# Fitting a two-helix minibinder to GrpE

The starting design is a 78-residue minibinder that lays two helices against the nucleotide exchange factor GrpE from Acidaminococcus.

Target sequence: MSELEGAFIQVILESWRFAKGYSKLVEKLDLLERQKYRGRYDWYLRKLREQAERAGFVLKEYDEGTVYDPGMAVKALNADEFPEGTSLVVEQMVEPIILRTDGQLVKLGTILVRGKA

Starting design: QKKKKNKDLFLAFIALFFLKFYKDFFEVAKILARKSGSGGDRGRSLRAFVKKAAAAYGEQAAKVFKIASEAFKKEKKR

Predicted starting complex, target first:
Amino acid sequence: MSELEGAFIQVILESWRFAKGYSKLVEKLDLLERQKYRGRYDWYLRKLREQAERAGFVLKEYDEGTVYDPGMAVKALNADEFPEGTSLVVEQMVEPIILRTDGQLVKLGTILVRGKA
Amino acid sequence: QKKKKNKDLFLAFIALFFLKFYKDFFEVAKILARKSGSGGDRGRSLRAFVKKAAAAYGEQAAKVFKIASEAFKKEKKR
């Protein structure tokens, strides 16, 4: 992986984190303002994904509540906190999965998990 | 040629992302700050959350800008 590709991946990751931070603020808004700024959040994520794809990368995420299994290309930071055999779901994406446009894995994503109620 | 094209895409992405996203981030933060100015525990908790988020966001923006600037300078020197 070239030095420039590595730097671009880091910019993508930090930009994705900014977008998620913005989204958390938007969820604090009253309904009308929330709807407006969620639309802007969707636009920003679309632009981020477009630029990543032009550079040869695809970002992949799992929604909160998705059943966690080892076949997912993610590292679960807090999985050791649960008893063996516990059914786990995605609580939060911490970093997205990064693939090349041909589907090759470039970087594992990072998640926090929770026990299924 | 490809490295120059990738650099131009990188700079365009940074410019687009930071100019537009900062503007909307500060709009949302100002709305939340105005609404939290009412007082009470709810207002105090919301103001603290907004302040913490703004500090973290500024820190992340500085990191992104530094990473991009260093990569761009290295490509120019070649």

Helix 1 supplies most of the interface. It runs from the target's F8 and V11, across an aromatic patch of F18, Y22 and Y44, to a loop carrying L29 and D30. Helix 2 returns alongside it with lighter contacts. All structures and binding changes here come from a computational model judging predicted interfaces, and none is measured.

## Along helix 1

The first design combines L9W, F21W and F25L. Binder L9 rests on target R54, F21 on the aromatic patch and A19, and F25 on target Y22 and L25. When these changes are modeled, the complex is destabilized, with no reliable pose to inspect. Tryptophan may be too bulky at 21, though any of the three could be responsible.

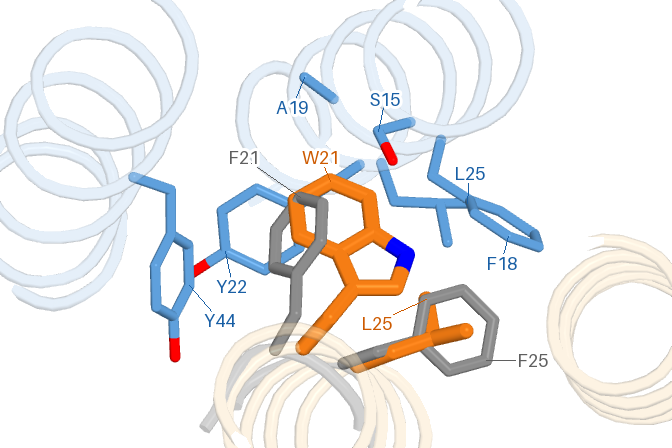
F21W and F25L near target F18, Y22, L25 and Y44, with old side chains gray, new ones orange and target residues blue. Dashes in these pictures mark polar contacts in a single prediction; the text follows the consensus of the predictions, so the two can differ.

F10E replaces a ring lying against target F8 and V11. Introduce it and you get a predicted decline in binding, with an uncertain pose. A negative charge is probably costly beside these nonpolar side chains.

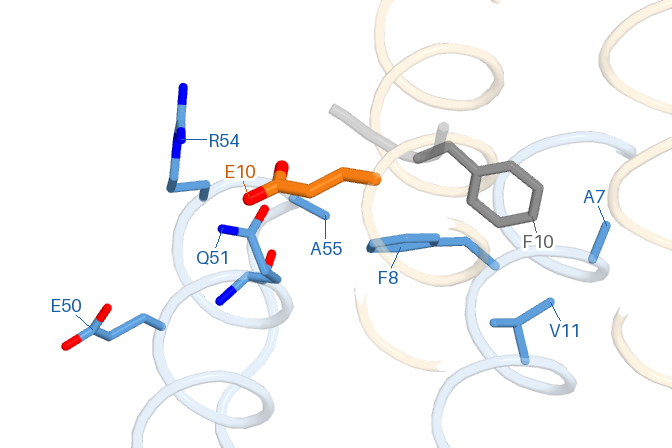
F10E, laid onto the earlier design's pose, near target F8, V11, Q51 and R54.

Next come K20Q, F25I, A53L and A61S. Binder K20 touches target W43 and Y44, F25 covers target Y22 and L25, A53 grazes that leucine, and A61 has no steady partner. The computed verdict is destabilizing. The binder cannot be placed with confidence, so the cause stays open.

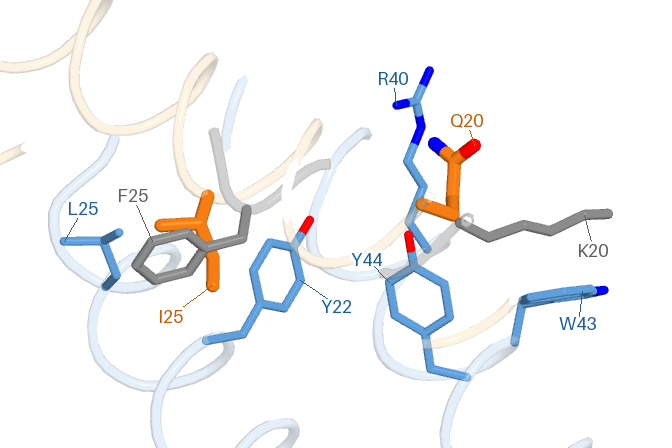
F25I and K20Q near target Y22, L25, W43 and Y44.

I31Y changes a residue nestled against target L29, E33 and Y37, while Q60L changes one that only brushes target E14, R17 and F18. The predicted interaction suffers, and no dependable pose emerges. Tyrosine might crowd the target's loop, but the two changes cannot be separated.

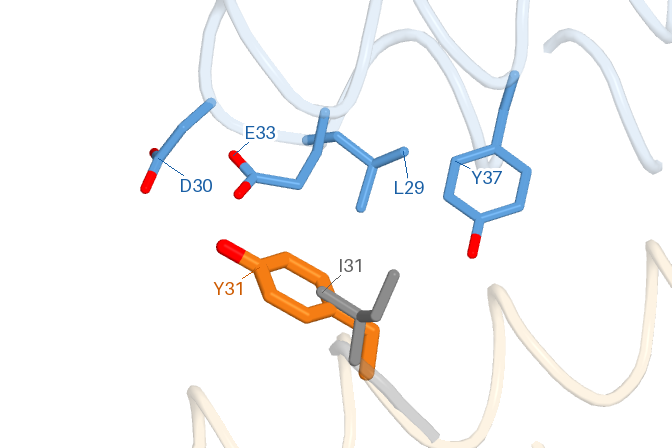
I31Y near target L29, D30, E33 and Y37.

K3W, F17Y, F21H and L32V span the helix. Binder K3 skims target L4, F17 meets S15, F21 sits in the aromatic patch, and L32 lies on target L25, K28 and L29. This is probably a worse binder, and its placement is unclear. One possible cost is putting polar histidine into a greasy site.

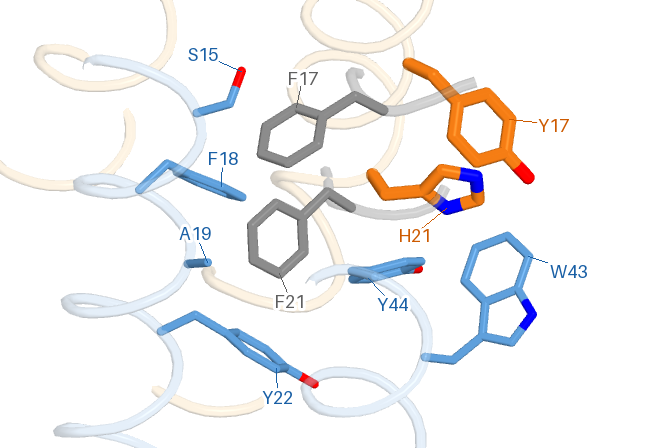
F21H and F17Y near target S15, F18, Y22, W43 and Y44.

## The loop end and helix 2

K35R alters the lysine that forms salt bridges with target D30 and E33, and A61L enlarges an alanine with no steady contact. When the pair is modeled, the complex is essentially unaffected. Arginine keeps both bridges, suggesting that either positive side chain serves, and L61 finds no partner. Binder E27 and K74 lose packing on target Y37 and E3, respectively. The starting sequence remains the working design.

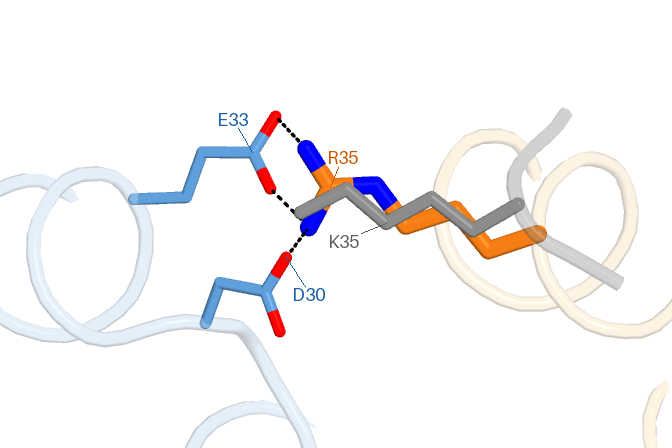
K35R beside target D30 and E33.

A61S now changes that same unengaged alanine alone. Introduce it and you get no real shift in predicted binding. Serine makes no lasting contact either, so the earlier four-change decline likely arose from its companions. The change is not kept.

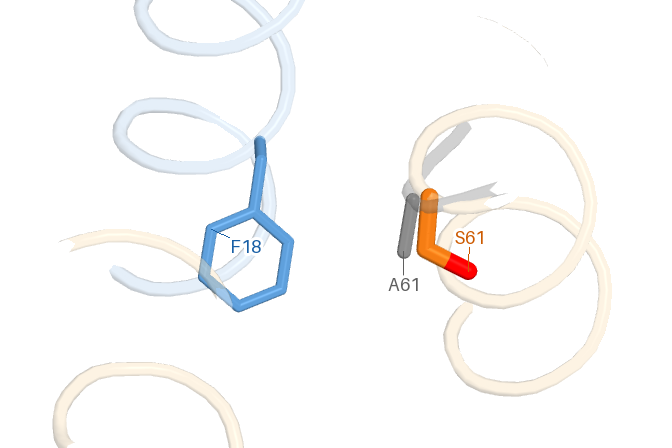
A61S near target F18.

The next design carries V28L, L46W, F49L and A61L. Binder V28 fits among target Y22, L25, V26, L29 and Y37. L46 and F49 lean on target K28, F49 also reaches L25, and A61 is free. The prediction is destabilizing, without a trustworthy pose. The enclosed site at 28 may lack room for leucine, though this is not isolated.

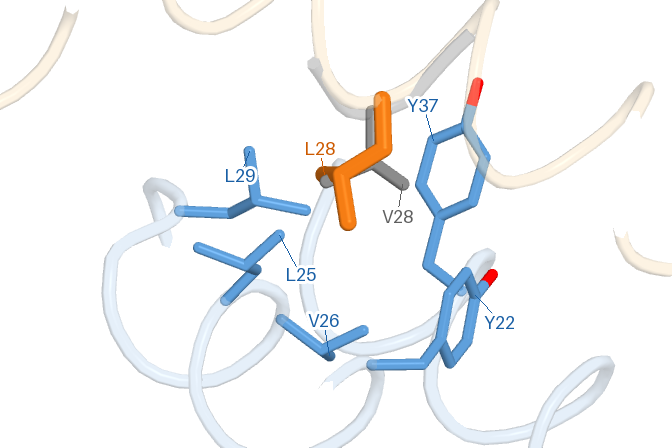
V28L among target Y22, L25, V26, L29 and Y37.

## Around target F8, F18 and Y44

K7I, F13N, F18L and Y57L arrive together. Binder K7 has no regular partner, F13 touches target V11, L48 and Q51, and binder F18 and Y57 both meet the target's F18. The modeled interaction benefits, and this becomes the working design.

I7 now packs against target L4 and F8, and N13 hydrogen-bonds to target Q51. Both new leucines keep contact with target F18, with L18 also reaching Y44 and L57 reaching G21. Binder L11 and I14 gain target V11 and F8, respectively, while K20 and D24 give up contacts with target Y44. Smaller side chains may let the helix settle differently, but the credit is shared.

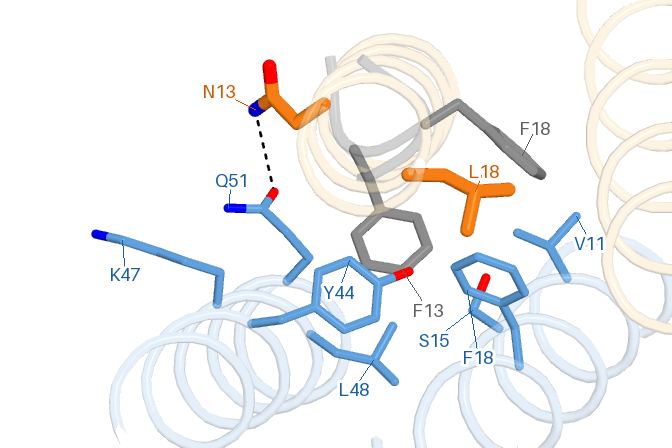
F13N and F18L near target V11, F18, Y44, L48 and Q51.

K4Y changes a lysine with no steady contact, and I7E replaces the new isoleucine on target L4 and F8. The result is probably a worse binder, with no convincing pose. Glutamate plausibly suits that hydrophobic spot poorly, although the tyrosine could contribute.

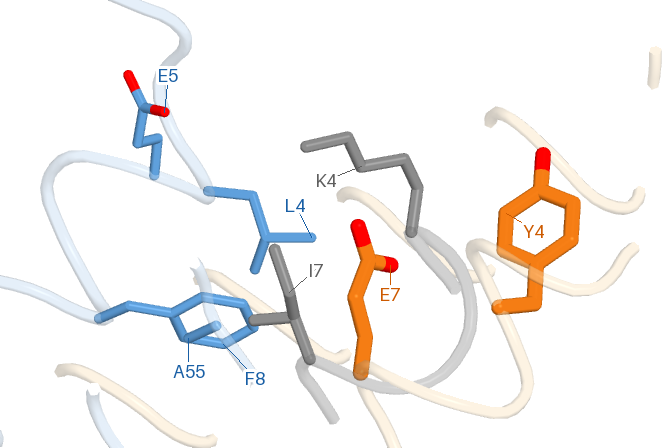
I7E and K4Y near target L4, E5 and F8.

F17N and F21L remove two more rings. In the working design, F17 lies on target W43, Y44, K47 and Q51, and F21 on target F18, A19, Y22, Y41 and Y44. When both changes are modeled, the complex is stabilized, and they carry forward.

N17 retains target W43 and Y44, while L21 keeps the patch and trades Y41 for R40. The backbone of binder I14 gains a hydrogen bond to target Y44, which suggests that trimming the rings lets the helix sit more snugly.

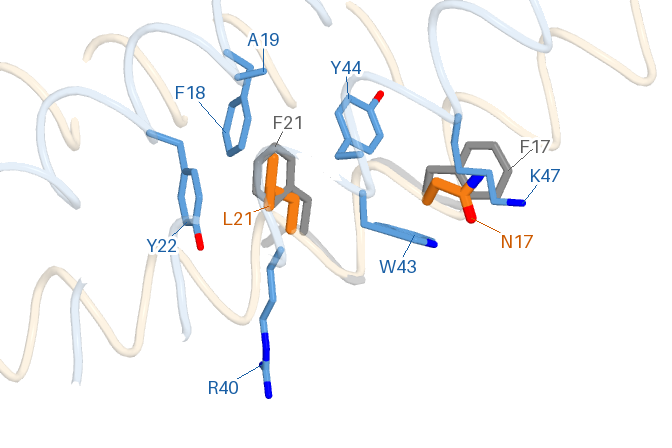
F21L and F17N near target F18, Y22, R40, W43 and Y44.

## Helix 2 and the binder's N-terminal end

F49E replaces a ring against target K24, L25 and K28. Its companion Q60I replaces a glutamine that now touches target R17 and F18 and hydrogen-bonds to the latter's backbone. Introduce the pair and predicted binding improves, so both stay.

E49 forms a salt bridge with target K28, and I60 gives up the hydrogen bond but packs along target E14, R17 and F18. Either the charge pairing or the nonpolar packing could explain the gain.

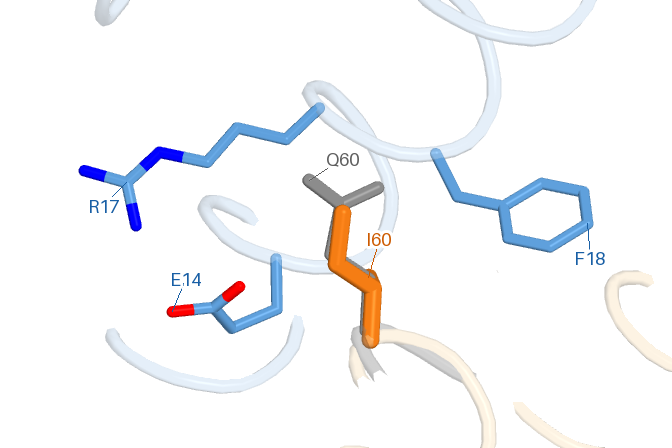
Q60I beside target E14, R17 and F18.

D8V changes an aspartate with no steady target contact. The computed verdict is stabilizing, and it joins the working design. V8 packs on target L4, and binder L46 regains a contact with target K28 lost in the previous step. This gain belongs to a single change, most likely because a nonpolar group suits the neighboring leucine better than a charge does.

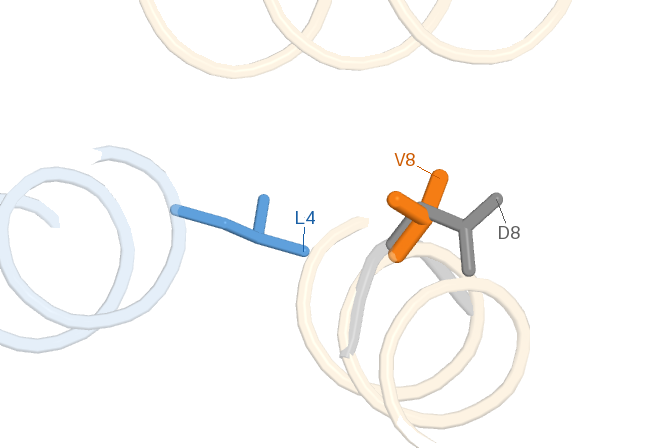
D8V beside target L4.

## The middle of the interface

N17L and L18K alter the asparagine on target W43 and Y44 and the leucine on target F18 and Y44. The predicted interaction suffers badly. L17 adds target K47, but K18 loses target Y44. The I14 backbone hydrogen bond and V8's contact with target L4 also disappear. A charge among aromatic rings is a likely cost, and leucine at 17 may disturb the seating too.

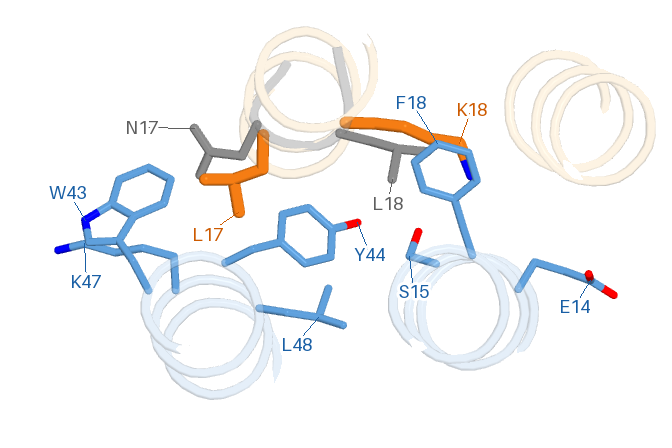
N17L and L18K near target F18, W43, Y44 and K47.

Next are L18W, L21V, V28A and V64L. The two leucines share target F18 and Y44, with L21 also on A19 and Y22. V28 meets target L25, V26, L29 and Y37, and V64 meets E14. This is probably a much worse binder.

W18 keeps its partners and L64 moves to target V11, but V21 loses target A19 and A28 holds only Y37. The I14 hydrogen bond and V8 contact vanish again. The smaller residues may leave gaps while tryptophan props the helix away.

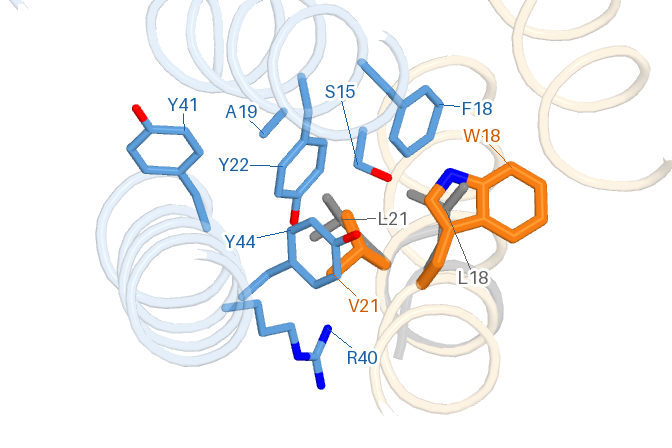
L21V and L18W near target F18, A19, Y22 and Y44.

Y22W and A61I enlarge two binder residues that by now both touch target F18. When they are modeled, the complex is about as stable as before, and neither is kept. Both still meet that ring, while binder F25 and V64 lose target Y22 and E14, respectively. The extra bulk seems to buy nothing.

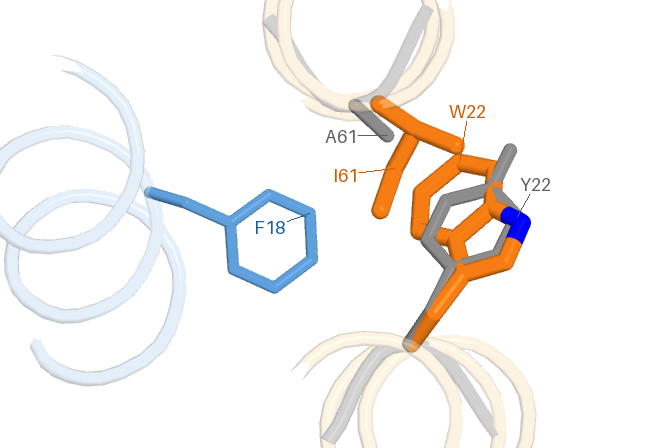
Y22W and A61I beside target F18.

E27I removes a glutamate that packs on and hydrogen-bonds to target Y37, and A53F enlarges an alanine against target L25. Introduce them and you get a steep decline in predicted binding. I27 cannot make the hydrogen bond and scarcely reaches the tyrosine. F53 lands on target G21, which binder L57 no longer touches. Both the missing bond and crowding of helix 2 are plausible causes.

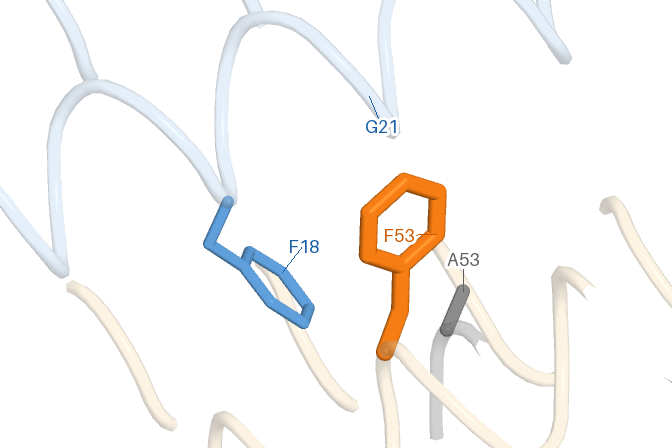
A53F near target F18 and G21, with the old binder laid onto the new pose.

L18Y, L21F, Y22I and V28I rework three binder residues around target F18, plus the valine beside target L25, V26, L29 and Y37. The computed verdict is strongly destabilizing. F21 adds target Y41 and I28 trades target V26 for Y22, but Y18 loses target Y44 and I22 hardly meets F18. Once more the I14 hydrogen bond and V8 contact go, hinting that rings at 18 and 21 disturb the fit.

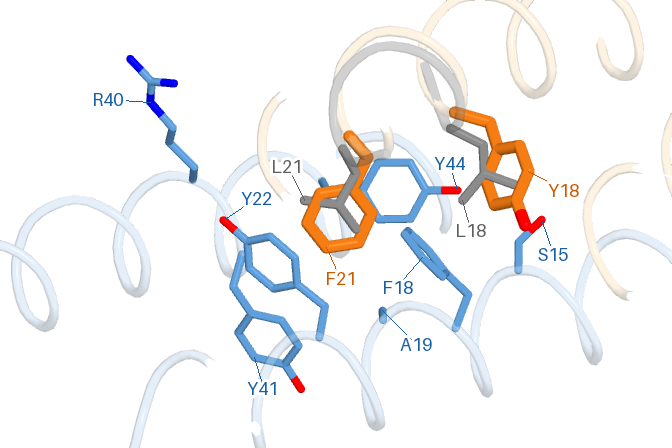
L21F and L18Y near target F18, A19, Y22, Y41 and Y44.

## The flanks of helix 1

F10Q, L11Q and L32V come as a set. Binder F10 now touches target F8, Q51, R54 and A55, L11 touches F8 and V11, and L32 touches L25, K28 and L29. The modeled interaction benefits, and all three are kept.

The glutamines preserve their predecessors' partners, while V32 lets go of target L29. Binder K3 gains a salt bridge with target E5, and N6 a hydrogen bond to the backbone of target R54. Binder N13 loses its hydrogen bond to target Q51, and K74 its bridge to target E3. Glutamine may work at 10, where glutamate did not, because it packs without bringing a charge, though the surrounding sequence has also changed.

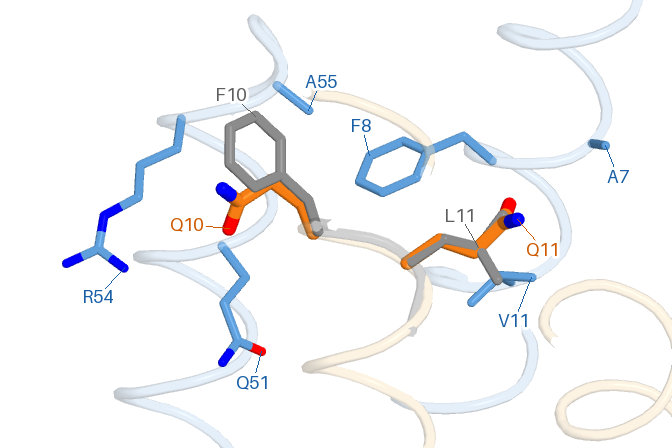
F10Q and L11Q near target F8, V11, Q51, R54 and A55.

## What GrpE wants from a binder

That design is the best overall, with a confidently modeled interface and far better predicted binding than the start.

Final design: QKKKKNIVLQQANIALNLLKLYKDFFEVAKIVARKSGSGGDRGRSLRAEVKKAAAALGEIAAKVFKIASEAFKKEKKR

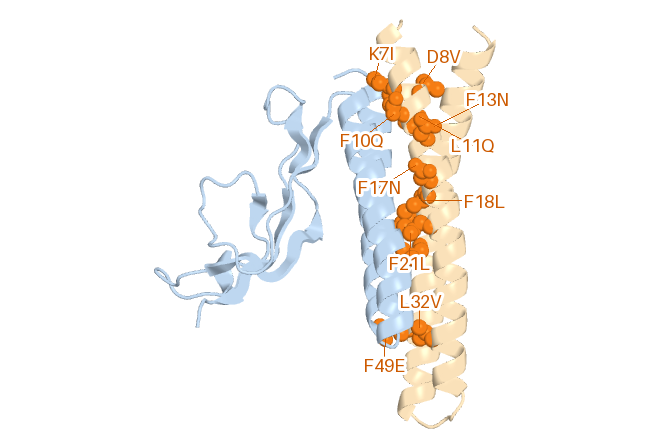
The final complex, with the target pale blue, the binder pale orange and side chains that differ from the start as orange spheres.

The predictions favor moderate side chains against the target's aromatic center: leucine at binder positions 18, 21 and 57, asparagine at 13 and 17, and isoleucine at 14, whose backbone bonds to target Y44. Aliphatic residues at 7 and 8 suit target L4, uncharged glutamines at 10 and 11 can cover target F8, and V28 and I60 fill out the packing. Toward the edges, the favored design pairs D24 with target R40, E27 with target Y37, a positive residue at 35 with target D30 and E33, and E49 with target K28.

The predictions disfavor charge at 7, 10 and 18, rings at 18 and 21, shrinking 21 below leucine, resizing V28, and giving up E27 or adding bulk at 53. Only the warning at 10 rests on an isolated change, so the others are leads drawn from combinations.